Reading a nanobody interface on a monooxygenase, swap by swap

The target is a monooxygenase from Pseudomonadota, or possibly one domain of it: MHILVINFTAETTPEQFDDLVKEDAPVFAAIEGLIHKNFIFNHEEKTYGGVYMFESKAAVKAYMAGDVFKSVVENPEWSDHLVRHYEVHSEASDIQNKIKQSKT

The starting binder is a nanobody of 120 residues: QLQLVETGGGLVKPGGSLRLSCVVSGFPLFLLLMAWVRQAPGKELEWVSDIIPLLDDIYYADSVKGRFTISTDNAKNTLYLQMSSLKPEDTAVYYCARVIATGDDIKIYWGQGTQVTVSS

A model of the two together, with the target as the first chain:
């Protein structure tokens, strides 16, 4: 599993942001190899973005080569884009999840 | 506006080396799928190599593996192709390209190209 983190600055109201992410959310359901995206926001800092969990680094590559990614990073209304990627440590994540599920 | 400017082509003897450069302006290249694509006289375009710099994810065509190296200098927003052990069959116009995949289609934005000639 591979995580992509995108963060940017935007001048938006909470209502405008809510409308935008609800309109955009179905687009991300169609992204090949995307397990889920958390739409993230901080209105006080005017910073927005997403935390994307992909099945693989190859899926991240395909997304970054696509037009949805292009529209995110080249949006003229947004600025100060930060893009980071991470591998998931599966063993540690599995240990944590098994413990939480066991309730012991 | 995205602009791509290739340099470094020329005439070289077989077994020689060249380094091609592509200065990218208008957008940070480290987020882009960048490629080197070549066209020999009378031939179709051939995909030589590609990279997404952020991911350090590199592809080489079998015809150039071990002889060519793609790289970037993000501070200079520049893409490179180091070519070694050059052969007459490497003679082509070499294009720096940005590639966007849309469904089953691709869009390619490229520069004017630089001529590489490998000849005695």
């Amino acid at each position: 599993m591979h995580i992509l983190v995108i963060n940017f600055t935007a001048e938006t109201t909470p209502e405008q942001f809510d409308d935008l992410v609800k309109e955009d959310a179905p687009v991300f359901a169609a992204i090949e190899g995307l397990i889920h995206k958390n739409f993230i926001f901080n209105h006080e800092e005017k910073t927005y973005g997403g935390v994307y969990m992909f099945e693989s680094k190859a899926a991240v590559k395909a997304y970054m080569a696509g037009d949805v990614f292009k529209s995110v990073v080249e949006n003229p209304e947004w600025s100060d884009h930060l893009v980071r990627h991470y591998e998931v440590h599966s063993e540690a994540s599995d240990i944590q999840n098994k413990i939480k599920q066991s309730k012991t | 506006q995205l602009q791509l400017v290739e340099t470094g082509g020329g005439l070289v003897k077989p077994g020689g080396s060249l380094r091609l450069s592509c200065v990218v302006s208008g957008f940070p290249l480290f987020l882009l799928l960048m490629a080197w694509v070549r066209q020999a006289p009378g031939k179709e375009l051939e995909w030589v190599s590609d990279i997404i710099p952020l991911l350090d994810d590199i592809y080489y065509a079998d015809s150039v593996k071990g002889r060519f190296t793609i790289s970037t200098d993000n501070a200079k927003n520049t893409l490179y192709l180091q070519m070694s052990s050059l052969k007459p069959e490497d003679t082509a116009v070499y294009y720096c390209a940005r590639v966007i995949a849309t469904g089953d289609d691709i869009k390619i934005y490229w520069g004017q190209g630089t001529q590489v000639t490998v000849s005695s």

The site is a largely helical stretch of the target from K57 to E74, together with the strand residues V83 and H85. It mixes nonpolar side chains, such as M64, F69 and V83, with charged ones, such as K61, D67 and E74. The binder's CDR1 loop lies near the target's F69 and V73, CDR2 covers K61, M64 and H85, and CDR3 reaches from A65 to E74.

Every structure and binding effect here is predicted by computer, not measured. Residues are numbered sequentially along each chain, without an antibody numbering scheme. Each round makes one or two swaps in the template, meaning the best binder so far.

What happens when the starting binder takes D to L at position 50 and R to Y at position 98? The variant ranks far lower. In the template, D50 forms a salt bridge with the target's K61, and R98 forms one with the target's E74. The variant cannot be placed reliably on the target. Losing the charge pairs is a plausible cause, though the blame cannot be divided between the swaps.

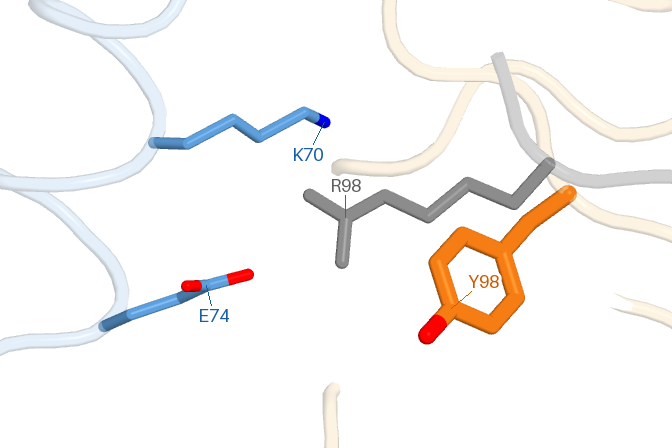
R to Y at binder position 98, with the old side chain in gray, the new one in orange and target residues K70 and E74 in blue. Here and below, any dashes link polar atoms that lie close in one sampled model; only those that persist from model to model count as bonds in the text.

How does L to W at position 55 fare? It is predicted to be strongly deleterious. The leucine nestles among the target's K57, V60, K61, M64 and H85, and its backbone hydrogen bonds to K57. With tryptophan, no dependable binding arrangement emerges, which suggests that the large ring is a poor fit for this space.

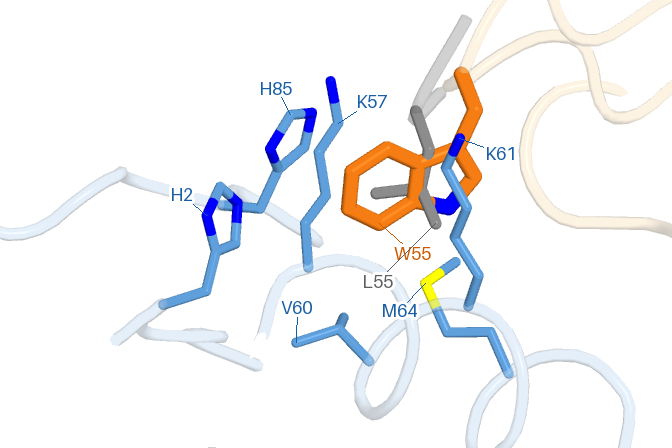
L to W at position 55, among target residues including K57, K61, M64 and H85.

What about D to T at position 57 together with A to E at position 101? The pair is predicted to be neutral, so the template stays. Threonine gives up a salt bridge with the target's K61 but touches both that lysine and the target's K57. Position 101 keeps its hydrogen bond to the target's A65, which joins backbone to backbone and needs no particular side chain.

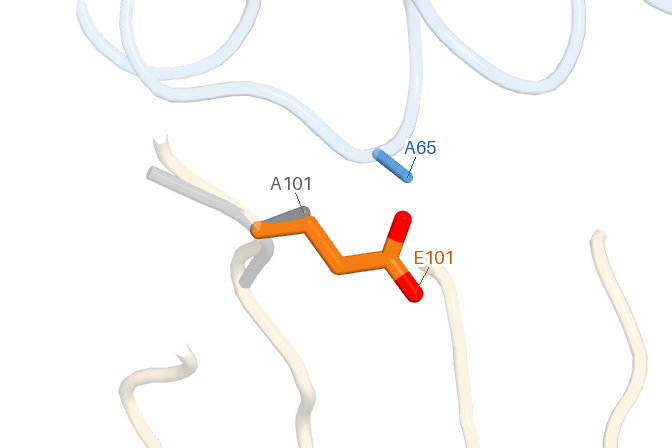
A to E at position 101, beside target residue A65.

Where does L to F at position 54 land? It ranks lower than the template. The leucine rests against the target's M64, V83 and H85, with a backbone hydrogen bond to H85. Phenylalanine is also nonpolar, but it is larger and flat, so shape may be the difficulty. The modelled complex is too uncertain to confirm this.

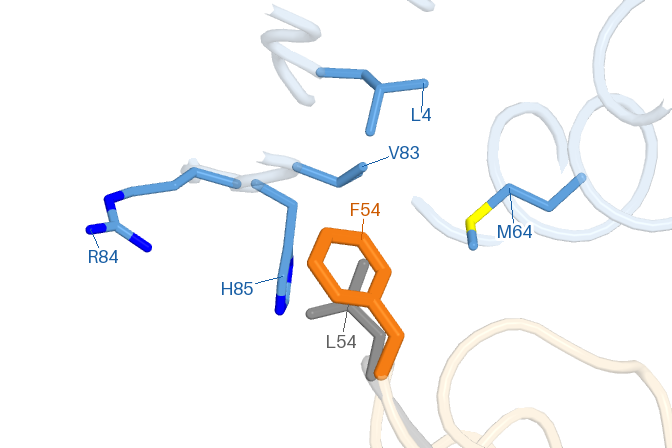
L to F at position 54, with target residues L4, M64, V83, R84 and H85.

What does T to N at position 102 do? It is expected to help greatly, and N102 enters the template. Threonine simply leans on the target's D67. Asparagine keeps that contact and adds hydrogen bonds to both the side chain and the backbone of D67. Its amide reaches farther than the threonine hydroxyl and can donate to oxygen acceptors, which probably explains the gain.

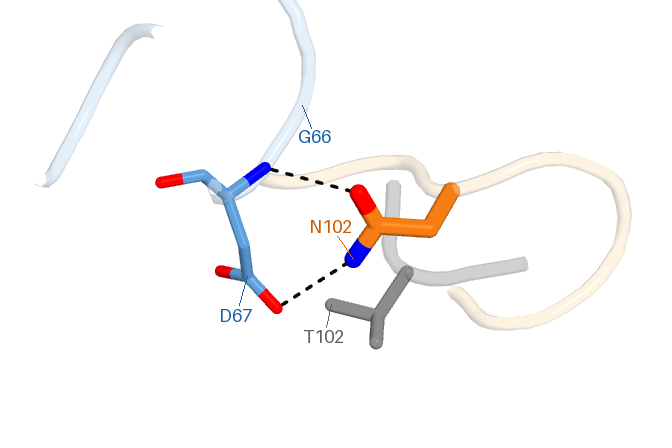
T to N at position 102, next to target residues G66 and D67.

How does the new template respond to I to V at position 108? The ranking is essentially unchanged, and the swap is not kept. Neither side chain makes a lasting contact with the target, so shortening this CDR3 residue by one carbon has no evident consequence at the interface.

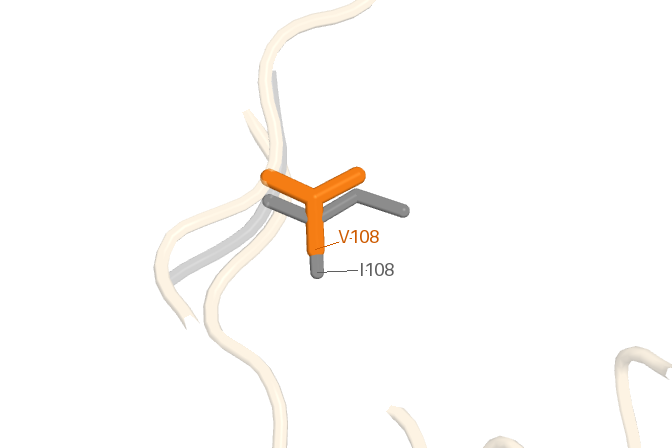
I to V at position 108, with no target residue near enough to be drawn.

And L to V at position 54? This swap is expected to hurt. Valine still meets the target's M64 and V83 and keeps the backbone bond to H85, but it no longer lies against H85. The binder's L55 also loses its packing with the target's K57, while the binder's I100 picks up the target's G66. The shorter side chain seems to fill the site less well.

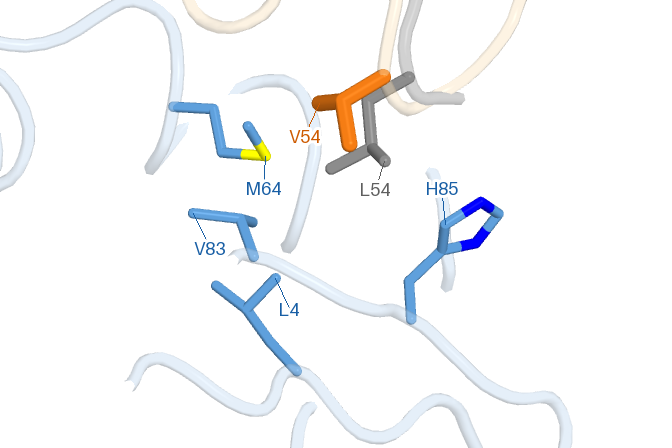
L to V at position 54, with target residues L4, M64, V83 and H85.

In CDR1, what follows from L to F at position 31? The design ranks lower. In the current template, this leucine touches the target's F69, V73 and V83, whereas phenylalanine reaches only F69 and V83. A rigid ring may follow this nonpolar surface less closely than a branched chain does, despite having more atoms.

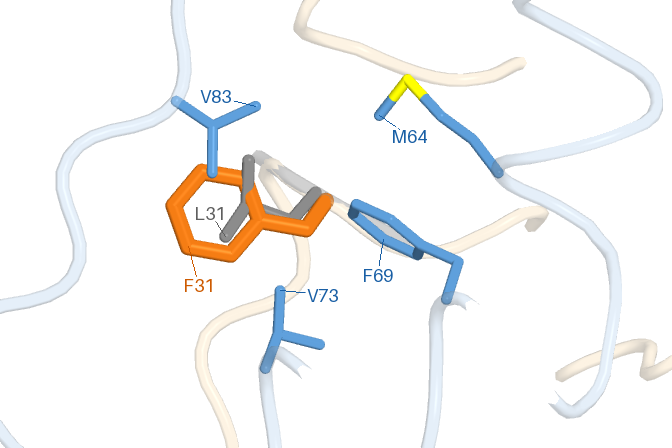
L to F at position 31, facing target residues M64, F69, V73 and V83.

What is the effect of N to D at position 102? It is predicted to be highly deleterious. Aspartate has nearly the shape of asparagine, but it cannot donate the hydrogen bonds to the target's D67, and it sets one negative charge beside another. A new backbone bond between the binder's A101 and the target's D67 apparently falls well short of compensating.

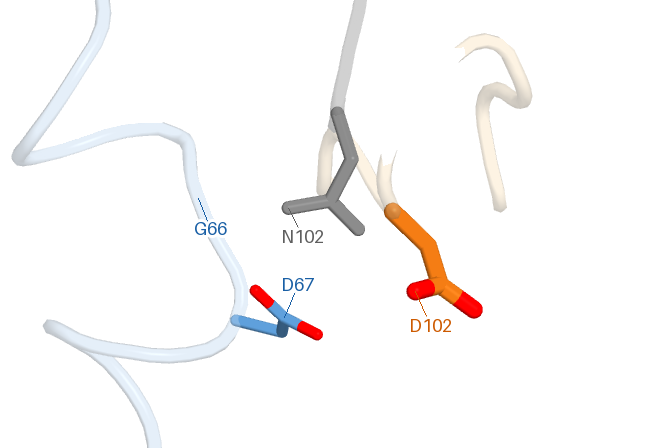
N to D at position 102, next to target residues G66 and D67.

How does L to H at position 54 compare with the template? It ranks far lower. No trustworthy placement of this variant is found, so its contacts cannot be read. One reasonable guess is that a polar ring is a poor substitute for leucine against the target's nonpolar M64 and V83.

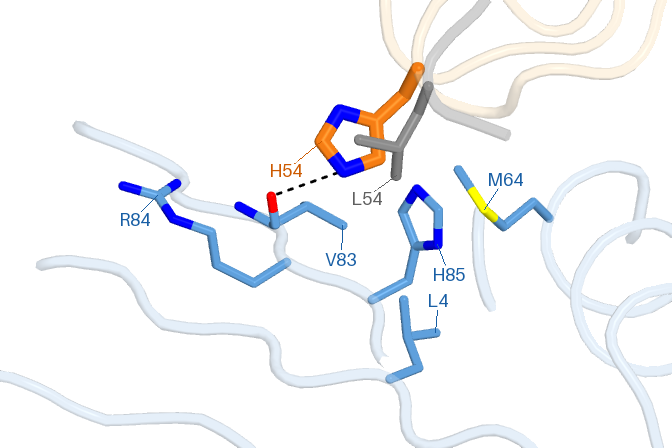
L to H at position 54, with target residues L4, M64, V83, R84 and H85.

What if L to F at position 54 comes with A to M at position 101? The combination is predicted to be deleterious. Here phenylalanine keeps the leucine's contacts and extends to the target's L4 and R84, and methionine preserves the backbone bond to the target's A65. The binder's R98 and I100 gain contacts too. None of this explains the drop, although phenylalanine at 54 also ranks lower on its own.

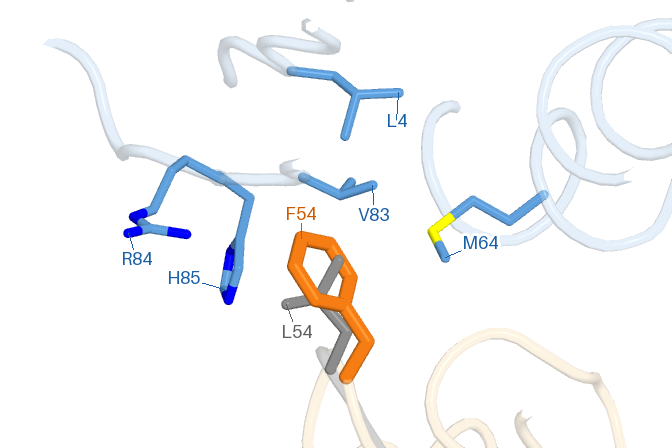
L to F at position 54, near target residues L4, M64, V83, R84 and H85.

With N102 now in place, what comes of L to W at position 55? It again ranks far lower. Tryptophan touches the same target residues as leucine, plus H2, but the backbone bond to K57 disappears. Elsewhere, the binder's L33 leaves the target's A65, and the binder's D50 and I52 both lose hold of the target's K61. The bulky ring appears to lever its neighbours away from the surface.

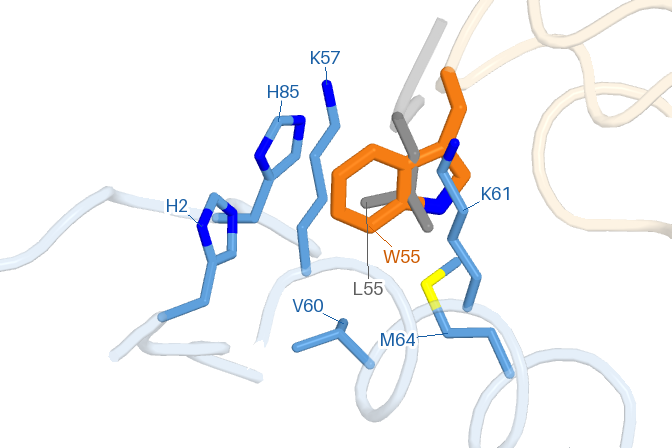
L to W at position 55, with target residues H2, K57, V60, K61, M64 and H85.

What does L to T at position 54 bring? The variant ranks lower. Like valine, threonine meets the target's M64 and V83 and keeps the backbone bond to H85, but no longer rests against that histidine. The binder's I100 again picks up the target's G66. Since the two short side chains behave alike, lost reach may matter more here than the added hydroxyl.

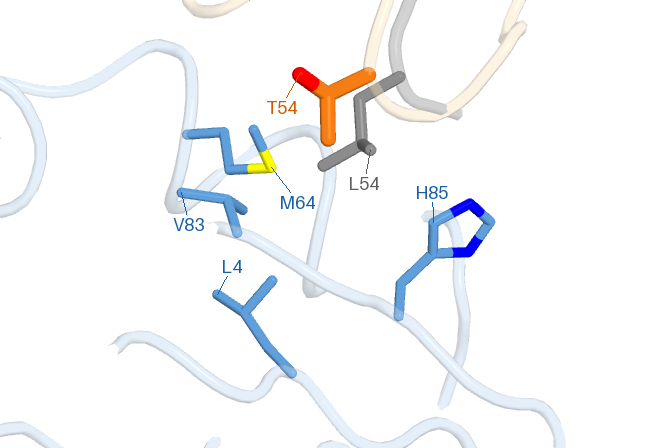
L to T at position 54, with target residues L4, M64, V83 and H85.

How does L to F at position 55 turn out? It is expected to hurt badly. Like tryptophan, phenylalanine keeps the leucine's packing while forfeiting the backbone bond to the target's K57. The binder's L33, D50 and I52 lose contact with the target's A65, K61 and M64, respectively. Since both aromatic swaps disturb the surroundings, the space probably suits something no bulkier than leucine.

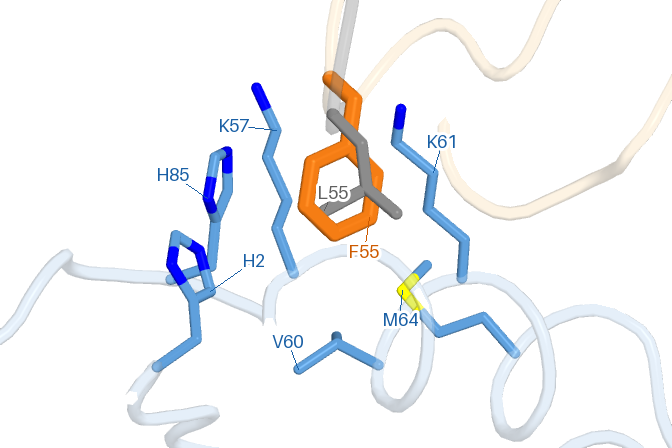
L to F at position 55, among target residues H2, K57, V60, K61, M64 and H85.

In CDR3, what about A to Y at position 101? The swap is predicted to be deleterious. The backbone bond to the target's A65 survives, and the binder's R98 and I100 gain contacts with the target's K70 and D67, respectively. However, the binder's N102 loses its hydrogen bond to the D67 backbone, so the large ring may be unsettling a valuable neighbour.

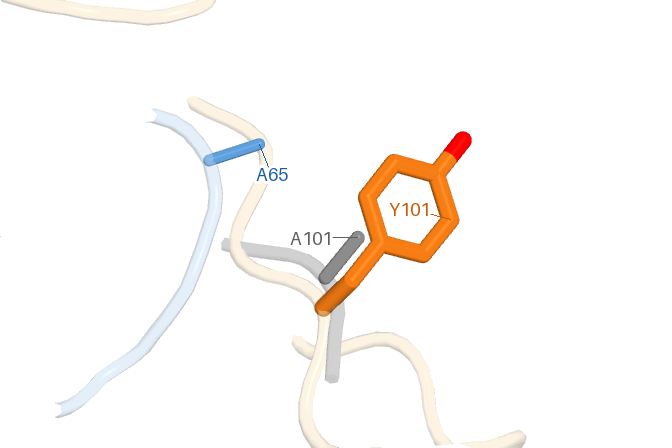
A to Y at position 101, beside target residue A65.

What happens with K to R at position 107 and I to V at position 108? The pair ranks higher, and both swaps join the template. Lysine has no lasting contact with the target, whereas arginine, with its longer reach and broad charged tip, forms a salt bridge with the target's D67. Position 108 still has no stable partner. Because valine alone is predicted to be neutral there, arginine probably supplies the gain.

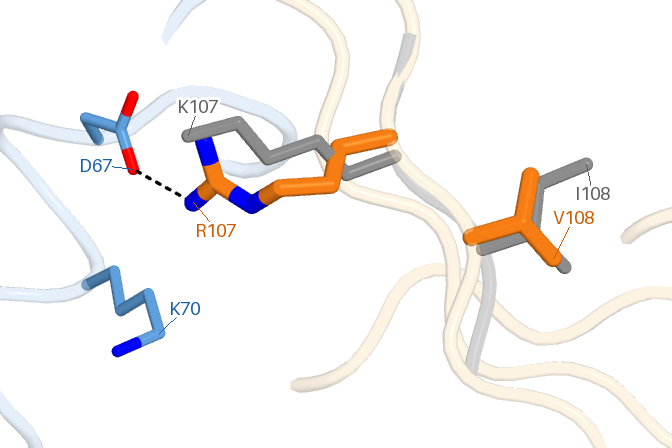
K to R at position 107 and I to V at position 108, with target residues D67 and K70.

How do F to R at position 27 and F to E at position 30 fare together? They are predicted to be beneficial, and both are kept. At 27, phenylalanine lies against the target's V73 and E74, while arginine gives up V73, stays against E74 and forms a salt bridge with it. Neither residue at 30 consistently touches the target. The new charge pair is a plausible reason, but neither CDR1 swap is tested alone.

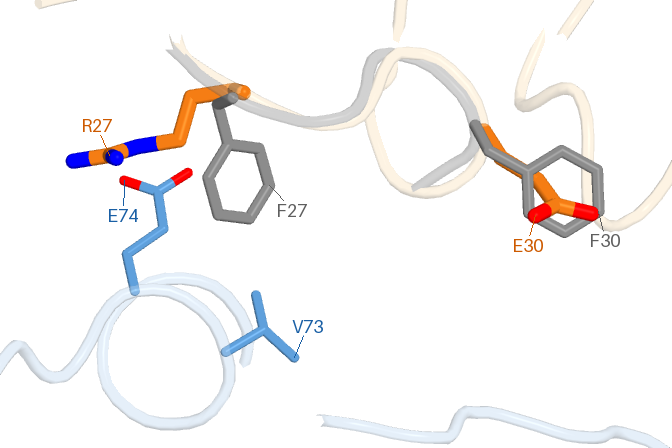
F to R at position 27 and F to E at position 30, with target residues V73 and E74.

What follows from I to L at position 52? It is expected to help, and L52 enters the template. Both side chains lie against the target's K61 and M64, so the contacts do not explain the gain. The two differ only in where they branch, and leucine may simply settle more comfortably against the helix.

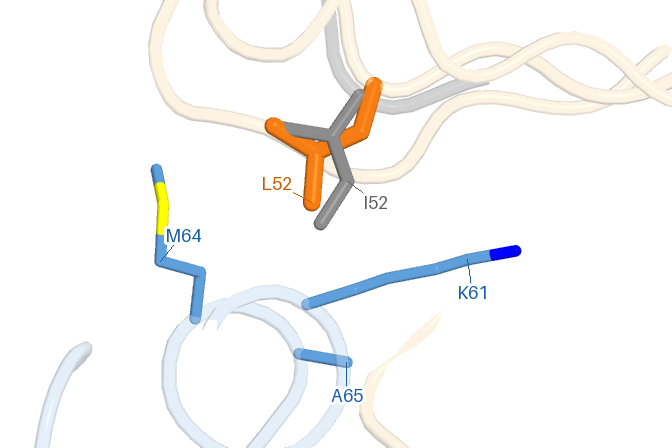
I to L at position 52, with target residues K61, M64 and A65.

On this template, where does L to H at position 54 land? It ranks lower. Histidine touches the target's M64 and V83, keeps the backbone bond to H85 and adds a hydrogen bond to the V83 backbone, while the binder's I100 picks up the target's G66. Packing against H85 is lost, though, and the new bond seems not to make up for leucine's nonpolar fit.

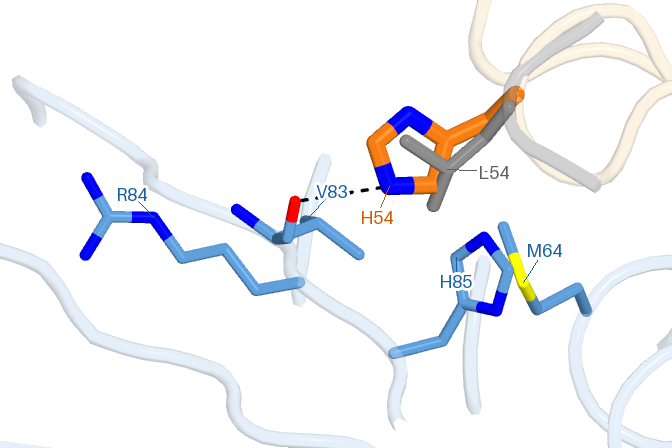
L to H at position 54, with target residues M64, V83, R84 and H85.

The best design overall ranks far higher than the start and has a confidently predicted interface. It carries R27, E30, L52, N102, R107 and V108: QLQLVETGGGLVKPGGSLRLSCVVSGRPLELLLMAWVRQAPGKELEWVSDILPLLDDIYYADSVKGRFTISTDNAKNTLYLQMSSLKPEDTAVYYCARVIANGDDIRVYWGQGTQVTVSS

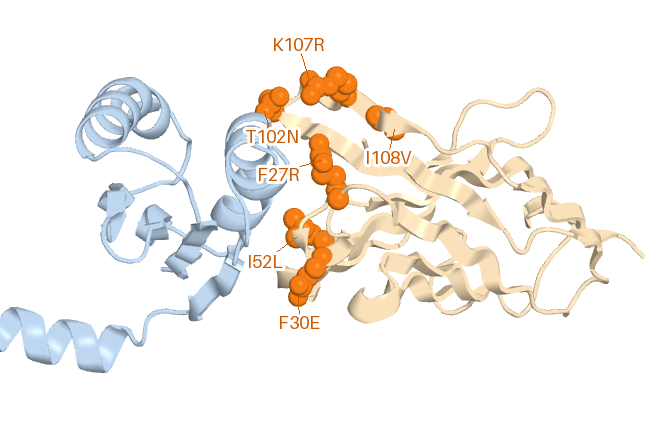
The whole final complex, with the target in pale blue, the binder in pale orange and the side chains that differ from the start as orange spheres.

Against this target, the predictions favor a nonpolar core of leucines at binder positions 31, 52, 54 and 55, covering the surface around the target's M64, F69, V83 and H85. Shape appears to count for more than bulk. Aromatic rings rank lower at 31 and 54 and far lower at 55, and shorter or more polar residues also rank lower at 54.

Around that core, the predictions favor partners for the target's charges. Its D67 is best served by a hydrogen bond donor, asparagine, at binder position 102 and an arginine at 107, while its E74 pairs with arginines at 27 and 98. The binder's D57 pairs with the target's K61, though that bridge may be dispensable. Position 101 bonds through its backbone, and nothing tried there improves on alanine. Beyond the core, the choices to avoid are tyrosine at 101, a negative charge at 102, and removing the charges at 50 and 98 together.